The site on 2-deoxyglucose-6-phosphate phosphatase from Pentapetalae posed a mixed chemical problem. A binder had to satisfy the backbone hydrogen bonds of an exposed strand, cover the nonpolar side chains around it, and accommodate nearby polar and charged groups. All structures and all effects on binding were computed by a predictive model, and none was measured.

The target sequence was: MSVERTLKKLVSGVILDLDGTLLNTDGIVSEILKVFLVKYGKQWDGREAPHIVGKTPTEAAAAVVEDYGLPLSTDEFLSQFYPMLSDQWRNIKAVPGANRLINHLRGHGVPMALASNSSRSNIEAKIFHHAGWKESFSAIVGGDEVKAGKPSPEIFLEAAKRLNMDPSSFLVIEDSM

The starting minibinder, of 71 residues, was: MSNFFTIHLKKGGRNFGILIALFLEEFPELESKDKKSVTLDFSDLPDDATDEEIKEYFEKNKKNFKYKKKQ

Structure prediction before any mutation:
């Protein structure tokens, strides 16, 4: 049985996580935070801080302000940091192998969806500059489009519904870090 | 969650695209009704591995992937 026939027969669709699976979001967040902290005389200490992307902006901001002793309220931090981060969404690099995976699945006719805790508009901004990505995903589901984001299965079930496919036929691919 | 299978990537590197494709080719063995996920760790594979080396790595390791059973 050829690889192409096997994939079409055995895999009806793939639901892909975005940040950490296809995009090196932690890399760009860390880079921007490092620059920001220098402005306040603080140094990024290399510890894995609370994730800023994929959580509520307020929760992530509060953790950073506390961890680094910043002379800022959570709101003041967000008003300064978020524009710096959002200006870099087009520069978030693909995780090594991400383009190869997307092109491989597309070339074999495997339907693909994105499911991410990020808002729909943020997802579109993050993938805009990655040639062929938007066209490769038959469905995109953001965290703002479901009642409960990951780890709730709701976002994956919604993605399968938008693909008009049985959830029992789907594979989910996400990072374990 | 109970209706779909999850692949957890521990380390993808520049090779994870073809490794996932090879994994999907062997997927009939993954549709065991008692399995819900697998963790794929590719940390031992060099970034400059050839396609043939990647296929060999997959054949050697495919029976050692760590699966979780449904509870």
């Amino acid at each position: 049985m050829s690889v192409e026939r096997t994939l079409k027969k055995l895999v009806s669709g793939v639901i892909l996580d975005l940040d950490g699976t296809l995009l090196n979001t932690d890399g760009i967040v860390s880079e921007i935070l490092k620059v920001f902290l220098v402005k306040y005389g603080k140094q990024w200490d290399g510890r894995e801080a609370p994730h800023i992307v994929g959580k509520t902006p307020t929760e992530a901001a509060a953790a950073v302000v506390e961890d680094y002793g910043l002379p800022l309220s959570t709101d003041e931090f967000l008003s300064q940091f978020y524009p710096m981060l959002s200006d870099q969404w087009r520069n978030i690099k693909a995780v090594p192998g991400a383009n190869r995976l997307i092109n491989h699945l597309r070339g074999h006719g495997v339907p693909m969806a994105l499911a991410s805790n990020s808002s729909r508009s943020n997802i579109e901004a993050k993938i805009f500059h990655h040639a062929g990505w938007k066209e490769s995903f038959s469905a995109i589901v953001g965290g703002d489009e479901v009642k409960a984001g990951k780890p709730s299965p709701e976002i994956f079930l919604e993605a399968a519904k938008r693909l008009n496919m049985d959830p029992s036929s789907f594979l989910v691919i996400e990072d374990s870090m | 969650m109970s209706n779909f299978f999850t692949i957890h990537l521990k380390k993808g590197g520049r090779n994870f695209g073809i490794l996932i494709a090879l994994f999907l080719e062997e997927f009939p063995e993954l549709e065991s009704k008692d399995k819900k996920s697998v963790t794929l760790d590719f940390s031992d594979l060099p970034d400059d591995a050839t396609d043939e080396e990647i296929k060999e790595y997959f054949e050697k390791n495919k029976k050692n992937f760590k699966y979780k059973k449904k509870q």

In the starting model, the binder strand from Phe5 to Leu9 paired with target residues Phe170 to Ser176. The binder's following loop and first helix covered the target from Val95 to His104 and reached its N-terminal helix. Every substitution was made in the binder, and each mutant was compared with its parent, the best design up to that point.

When phenylalanine 5 to tyrosine, arginine 14 to histidine and phenylalanine 16 to leucine were put into the binder, predicted affinity fell. In the parent, Phe5 paired with the target strand, Arg14 rested on target Pro96, and Phe16 covered target Val95 to Ala98. The mutant could not be placed reliably, so the loss could not be traced to any contact.

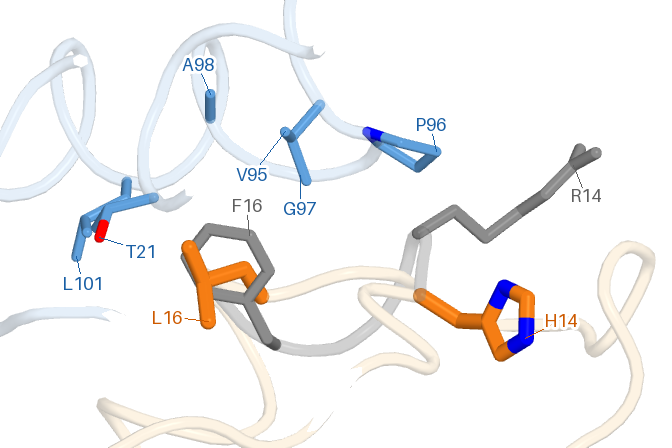
Phenylalanine 16 to leucine and arginine 14 to histidine near target Val95 to Ala98, with old side chains gray, new ones orange and target residues blue. Here and below, any dashes link polar atoms that lie close in one sampled model; the discussion ignores those that don't recur across predictions.

After glycine 13 to methionine, arginine 14 to tryptophan and isoleucine 18 to glycine, the binder was predicted to bind more loosely. No dependable model of the complex emerged. Added bulk near target Pro96 may have crowded the loop, while Gly18 removed a side chain that had touched target Arg100 and may have weakened the binder helix.

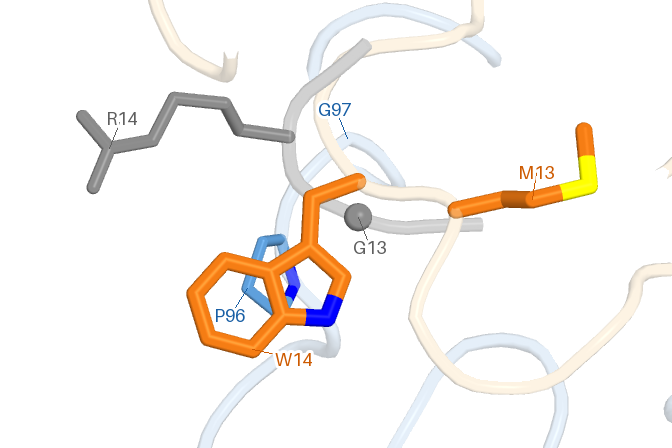
Glycine 13 to methionine and arginine 14 to tryptophan beside target Pro96 and Gly97.

With asparagine 3 to isoleucine, leucine 24 to phenylalanine and aspartate 51 to glutamine, modelled binding suffered. Binder Ile3 exchanged target Ser168 for Leu157, Phe24 kept target Leu171 but lost Leu7, and neutral Gln51, in the second helix, gave up a salt bridge to target Arg100. Backbone pairing between binder Phe5 and target Phe170 also disappeared. Any of these changes could have contributed.

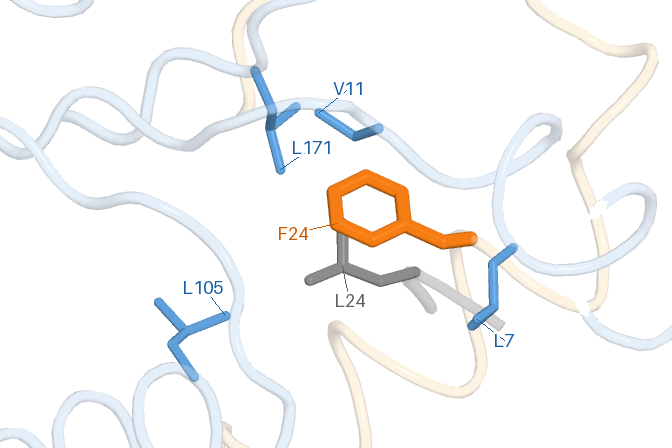
Leucine 24 to phenylalanine among target Leu7, Val11, Leu105 and Leu171.

The phenylalanine 4 to tyrosine mutant was expected to keep the parent's affinity. From the loop before the binder strand, either ring lay against target Pro153, Phe156 and Val172, with tyrosine touching Leu157 in place of Phe170. The hydroxyl appeared to be tolerated without benefit, and the starting design remained the parent.

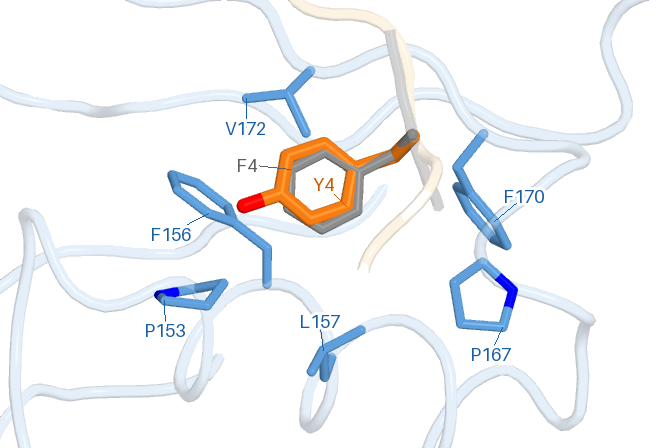
Phenylalanine 4 to tyrosine with target Pro153, Phe156, Leu157, Phe170 and Val172.

Combining phenylalanine 4 to tyrosine with arginine 14 to glutamate and phenylalanine 16 to methionine was computed to be favorable. Binder Tyr4 added target Leu157 to its contacts, Glu14 stayed on target Pro96, and Met16 kept only target Val95. Elsewhere, binder His8 and Ile20 reached target Ser176 and Ile173, respectively, although Phe5 lost its bond to target Phe170. Since tyrosine alone had been neutral, the gain probably involved position 14 or 16, perhaps through replacing a positive charge with a negative one near target Arg100. All three substitutions were carried forward.

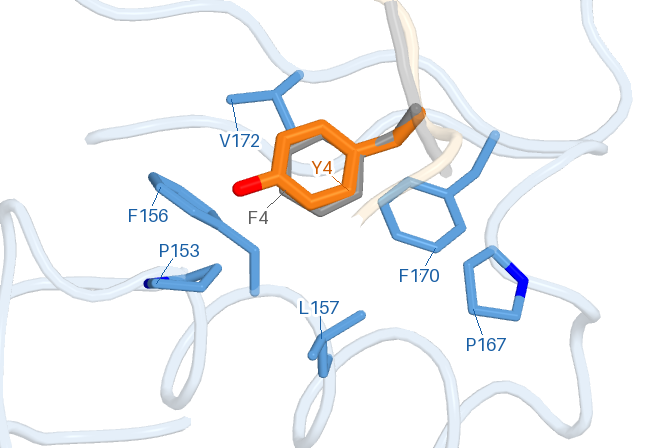
Phenylalanine 4 to tyrosine amid target Pro153, Phe156, Leu157, Pro167, Phe170 and Val172.

When glycine 12 to proline, glycine 13 to histidine and glycine 17 to alanine were introduced, predicted affinity rose. Binder Pro12 made a new contact with target Val95, His13 only brushed target Pro96 and Gly97, and Ala17 settled against target Leu101 and His104. Some packing on target Ile173 and Arg100 was lost. Replacing flexible glycines may have steadied the loop and helix while adding nonpolar surface, though the contributions could not be separated. This mutant became the parent, and its model also showed binder Glu14 holding target Arg100 through a salt bridge and a backbone hydrogen bond.

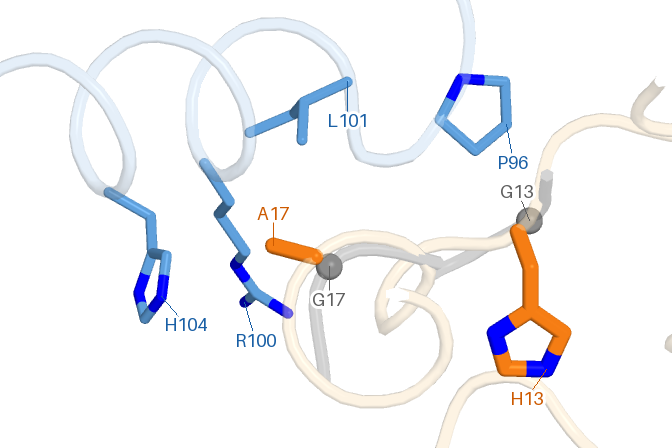
Glycine 17 to alanine and glycine 13 to histidine near target Pro96, Arg100, Leu101 and His104, with the old binder laid onto the new pose.

After leucine 24 to isoleucine, the binder was predicted to bind as before. This helix position kept target Leu7 and Leu171 and added Val11, suggesting that the nonpolar patch accepted either aliphatic shape. Leucine was retained.

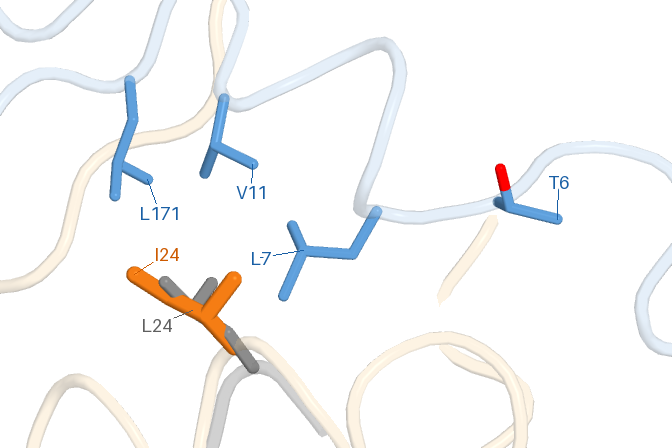
Leucine 24 to isoleucine beside target Thr6, Leu7, Val11 and Leu171.

With isoleucine 7 to serine, proline 12 to arginine and glutamate 25 to methionine, modelled binding suffered severely. The mutant had no reliable placement, leaving only the parent's contacts as a guide. There, Ile7 lay on target Leu171 and paired with Val172 and Glu174, Pro12 met target Val95, and Glu25 met target Met1 and Thr6. A small polar residue in the middle of the binder strand was a plausible cause, as was the loss of the rigid proline.

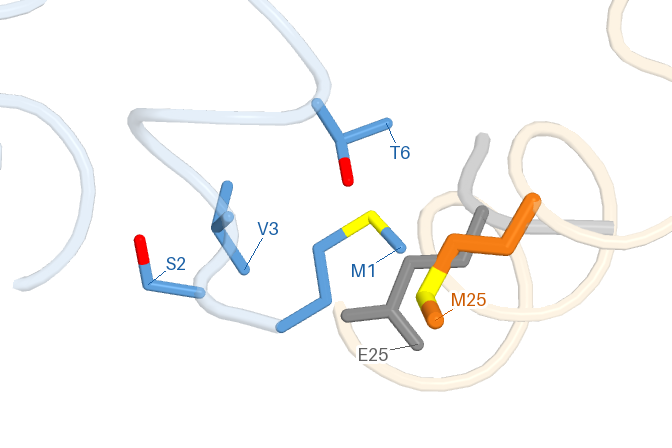
Glutamate 25 to methionine near target Met1, Ser2, Val3 and Thr6, with the mutant laid onto the parent's pose.

The glutamate 25 to glutamine mutant was expected to match the parent's affinity. The side chain left target Met1 and Thr6 and only grazed Leu10, so neither those contacts nor the charge at this helix position seemed important. The substitution was not kept.

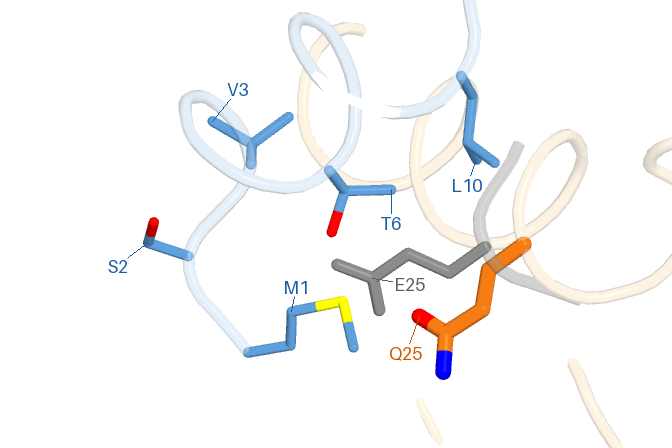
Glutamate 25 to glutamine near target Met1, Thr6 and Leu10.

Together, tyrosine 4 to phenylalanine, glutamate 14 to valine and leucine 24 to tyrosine were computed to be strongly unfavorable. Binder Phe4 remained well surrounded by nonpolar residues, but Val14 lost both the salt bridge and the hydrogen bond to target Arg100. Binder Tyr24 lost target Leu7, as phenylalanine had earlier. The missing charge and a poorly fitting ring at position 24 were both possible causes.

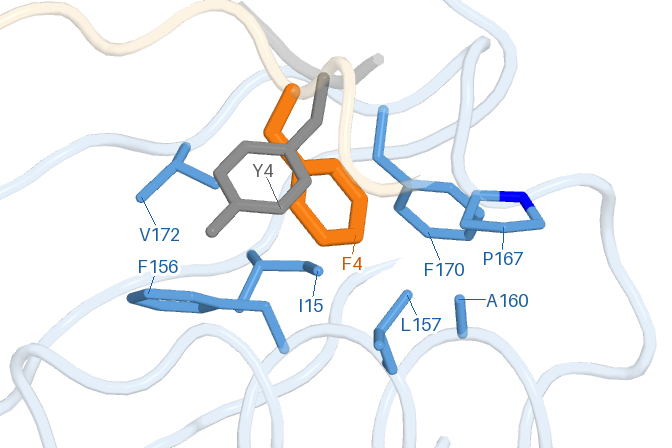
Tyrosine 4 to phenylalanine among target Ile15, Phe156, Leu157, Ala160, Pro167, Phe170 and Val172.

When leucine 9 to isoleucine was put into the binder strand, predicted affinity held. Both residues touched target Ile173 and made the same backbone bonds to Glu174 and Ser176. Binder Glu14 lost its backbone bond to target Arg100 and binder Met16 lost some packing, without an evident net cost. The parent was unchanged.

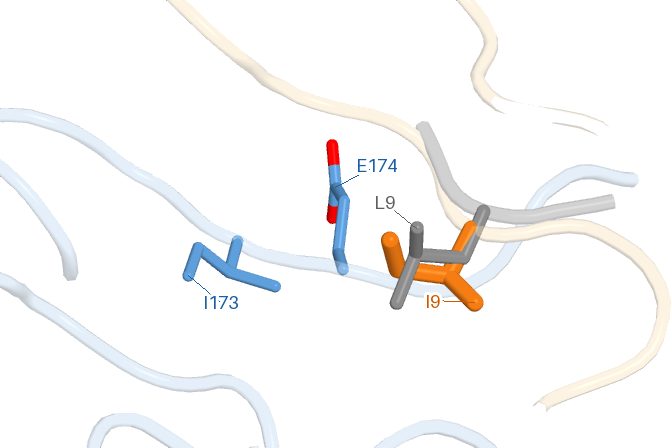
Leucine 9 to isoleucine beside target Ile173 and Glu174.

After phenylalanine 5 to asparagine, leucine 9 to methionine and glutamate 14 to proline, the binder was predicted to bind far more loosely. Binder Asn5 no longer paired with target Phe170, Met9 kept its backbone bonds but left target Ile173, and Pro14 lost target Arg100. Asparagine is a poor strand former and proline cannot make a salt bridge, so both strand and loop may have been compromised. New hydrogen bonds to target Ser168 did not compensate.

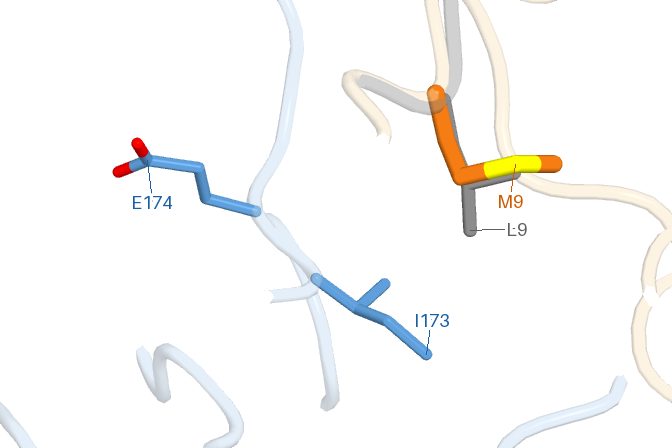
Leucine 9 to methionine beside target Ile173 and Glu174.

With tyrosine 4 to phenylalanine alone, modelled binding was essentially unaffected. The ring lost target Leu157 but kept Pro153, Phe156, Phe170 and Val172. This implied that the large loss in the earlier mutant carrying this reversal involved binder Val14, Tyr24 or both. Tyrosine stayed at position 4.

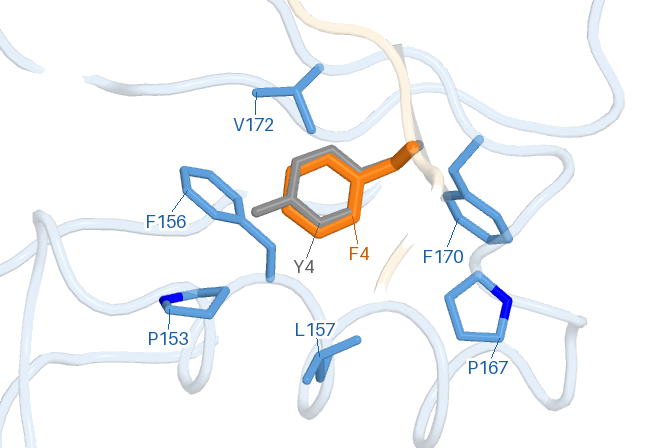
Tyrosine 4 to phenylalanine with target Pro153, Phe156, Leu157, Phe170 and Val172.

The mutant carrying asparagine 3 to glutamine, threonine 6 to methionine and glutamate 14 to methionine was expected to lose much affinity. Binder Gln3 only skimmed target Ser168, while Met6 added target Phe156. Binder Met14 traded its bonds to target Arg100 for a backbone bond to Gly97, and Pro12 left target Val95. Although binder Asp51 now bridged to target Arg100, removal of Glu14 again coincided with a large loss, here too alongside other changes.

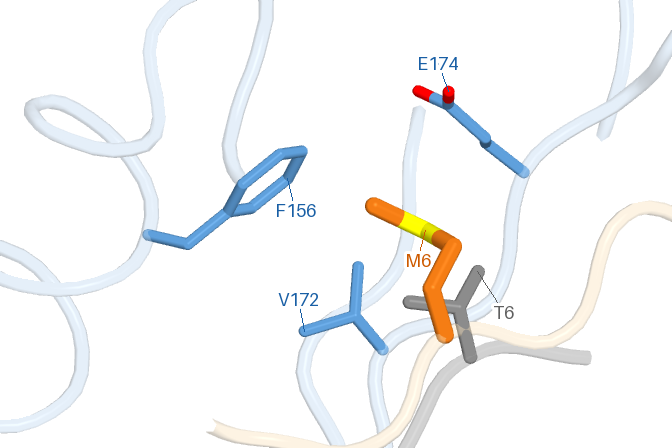
Threonine 6 to methionine near target Phe156, Val172 and Glu174.

Serine 2 to valine had no appreciable computed effect. Serine had grazed target Leu157, whereas valine rested on target Pro153. A small nonpolar contact so close to the binder's terminus apparently added little, and it was not adopted.

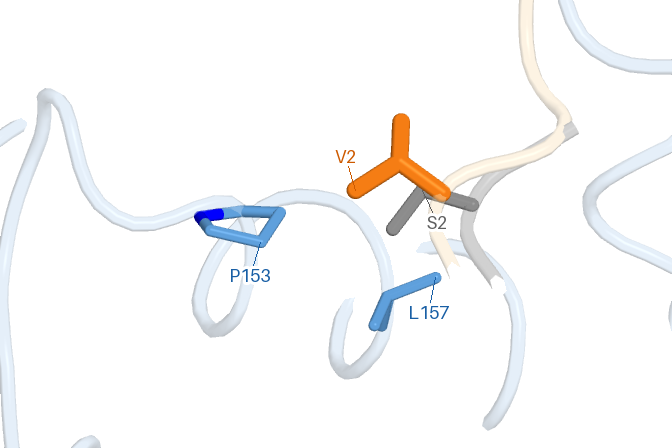
Serine 2 to valine beside target Pro153 and Leu157.

When serine 2 to aspartate, phenylalanine 5 to isoleucine and alanine 17 to tyrosine were introduced, predicted affinity fell. Binder Asp2 touched target Leu157, and Ile5 gained target Leu171 but lost the backbone bond to Phe170. Binder Tyr17 kept target Leu101 and His104 and extended to Arg100, which lost its hydrogen bond with the backbone of binder Glu14. The large ring may have disturbed that arrangement, though shorter strand pairing was equally plausible.

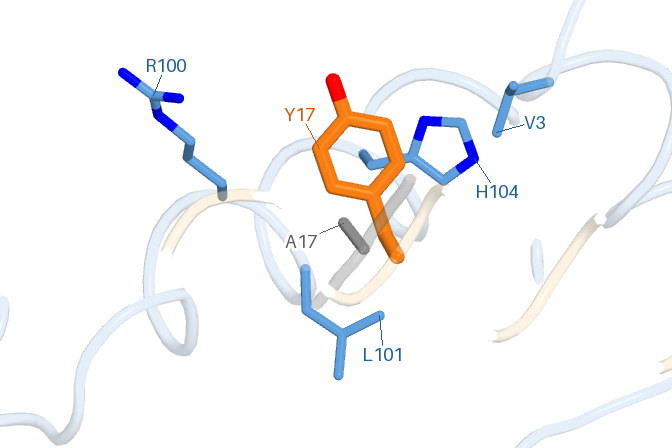
Alanine 17 to tyrosine among target Val3, Arg100, Leu101 and His104.

After histidine 13 to aspartate, the binder was predicted to bind more loosely. Both residues made only glancing contact with target Pro96 and Gly97, so direct contacts did not explain the result. A second carboxylate next to binder Glu14 might have shifted the loop, consistent with binder Met16 leaving target Leu101.

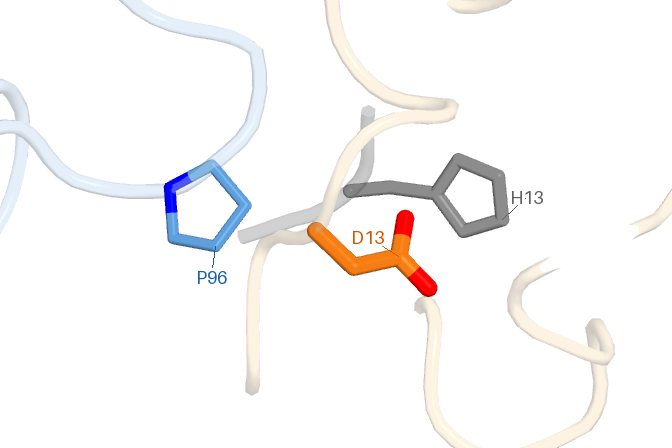
Histidine 13 to aspartate beside target Pro96.

With alanine 21 to glutamate, modelled binding improved. Alanine had touched target Val3, whereas glutamate reached from the binder helix to form a hydrogen bond with target His104. Binder Leu24 also gained target Val11. The benefit belonged to this single substitution, probably because a carboxylate is a good partner for the histidine ring, and it was kept.

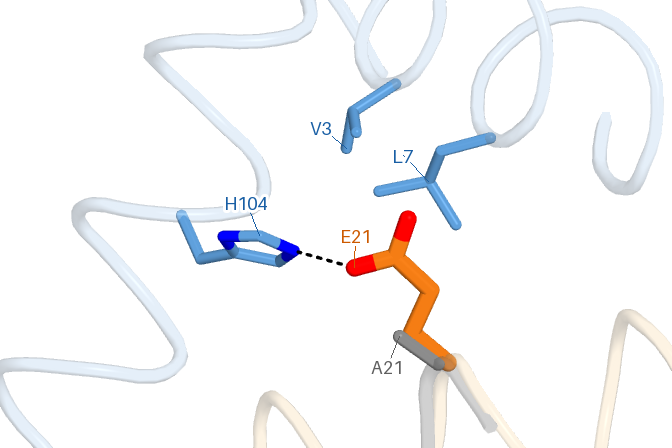
Alanine 21 to glutamate near target Val3, Leu7 and His104.

That mutant was the best design overall, with a confidently modelled interface and far better predicted binding than the start. It carried Tyr4, Pro12, His13, Glu14, Met16, Ala17 and Glu21 as its substitutions.

Its sequence was: MSNYFTIHLKKPHENMAILIELFLEEFPELESKDKKSVTLDFSDLPDDATDEEIKEYFEKNKKNFKYKKKQ

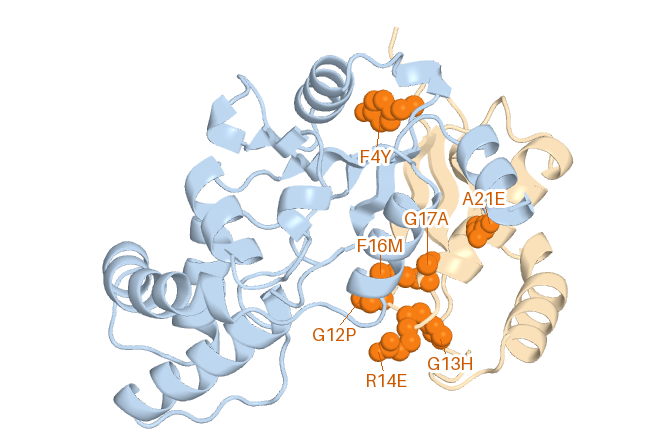
The whole final complex, with the target pale blue, the binder pale orange and side chains that differ from the start as orange spheres.

Overall, the predictions favored a binder strand whose positions 5, 7 and 9 paired with the backbone of target Phe170, Val172, Glu174 and Ser176. Nonpolar side chains suited this segment: phenylalanine or tyrosine at 4 against the patch around target Phe156, phenylalanine at 5, isoleucine at 7, and leucine or isoleucine at 9. On the binder helix, the favored pattern placed Met16, a small Ala17 and Ile20 over target Leu101, Glu21 at target His104, and leucine or isoleucine at 24 near target Leu171. In the binder loop, it comprised Pro12 on target Val95, His13, and Glu14 near target Arg100. Glutamate 14 was never tested alone, however, and the final model showed its backbone bond to that arginine without the salt bridge.

Binder positions 2 and 25 tolerated the single changes tried there. The predictions disfavored aspartate at 13 directly. On the weaker evidence of combined substitutions, they also argued against replacing Glu14, placing small polar residues at 5 or 7, and putting aromatic rings at 17 or 24.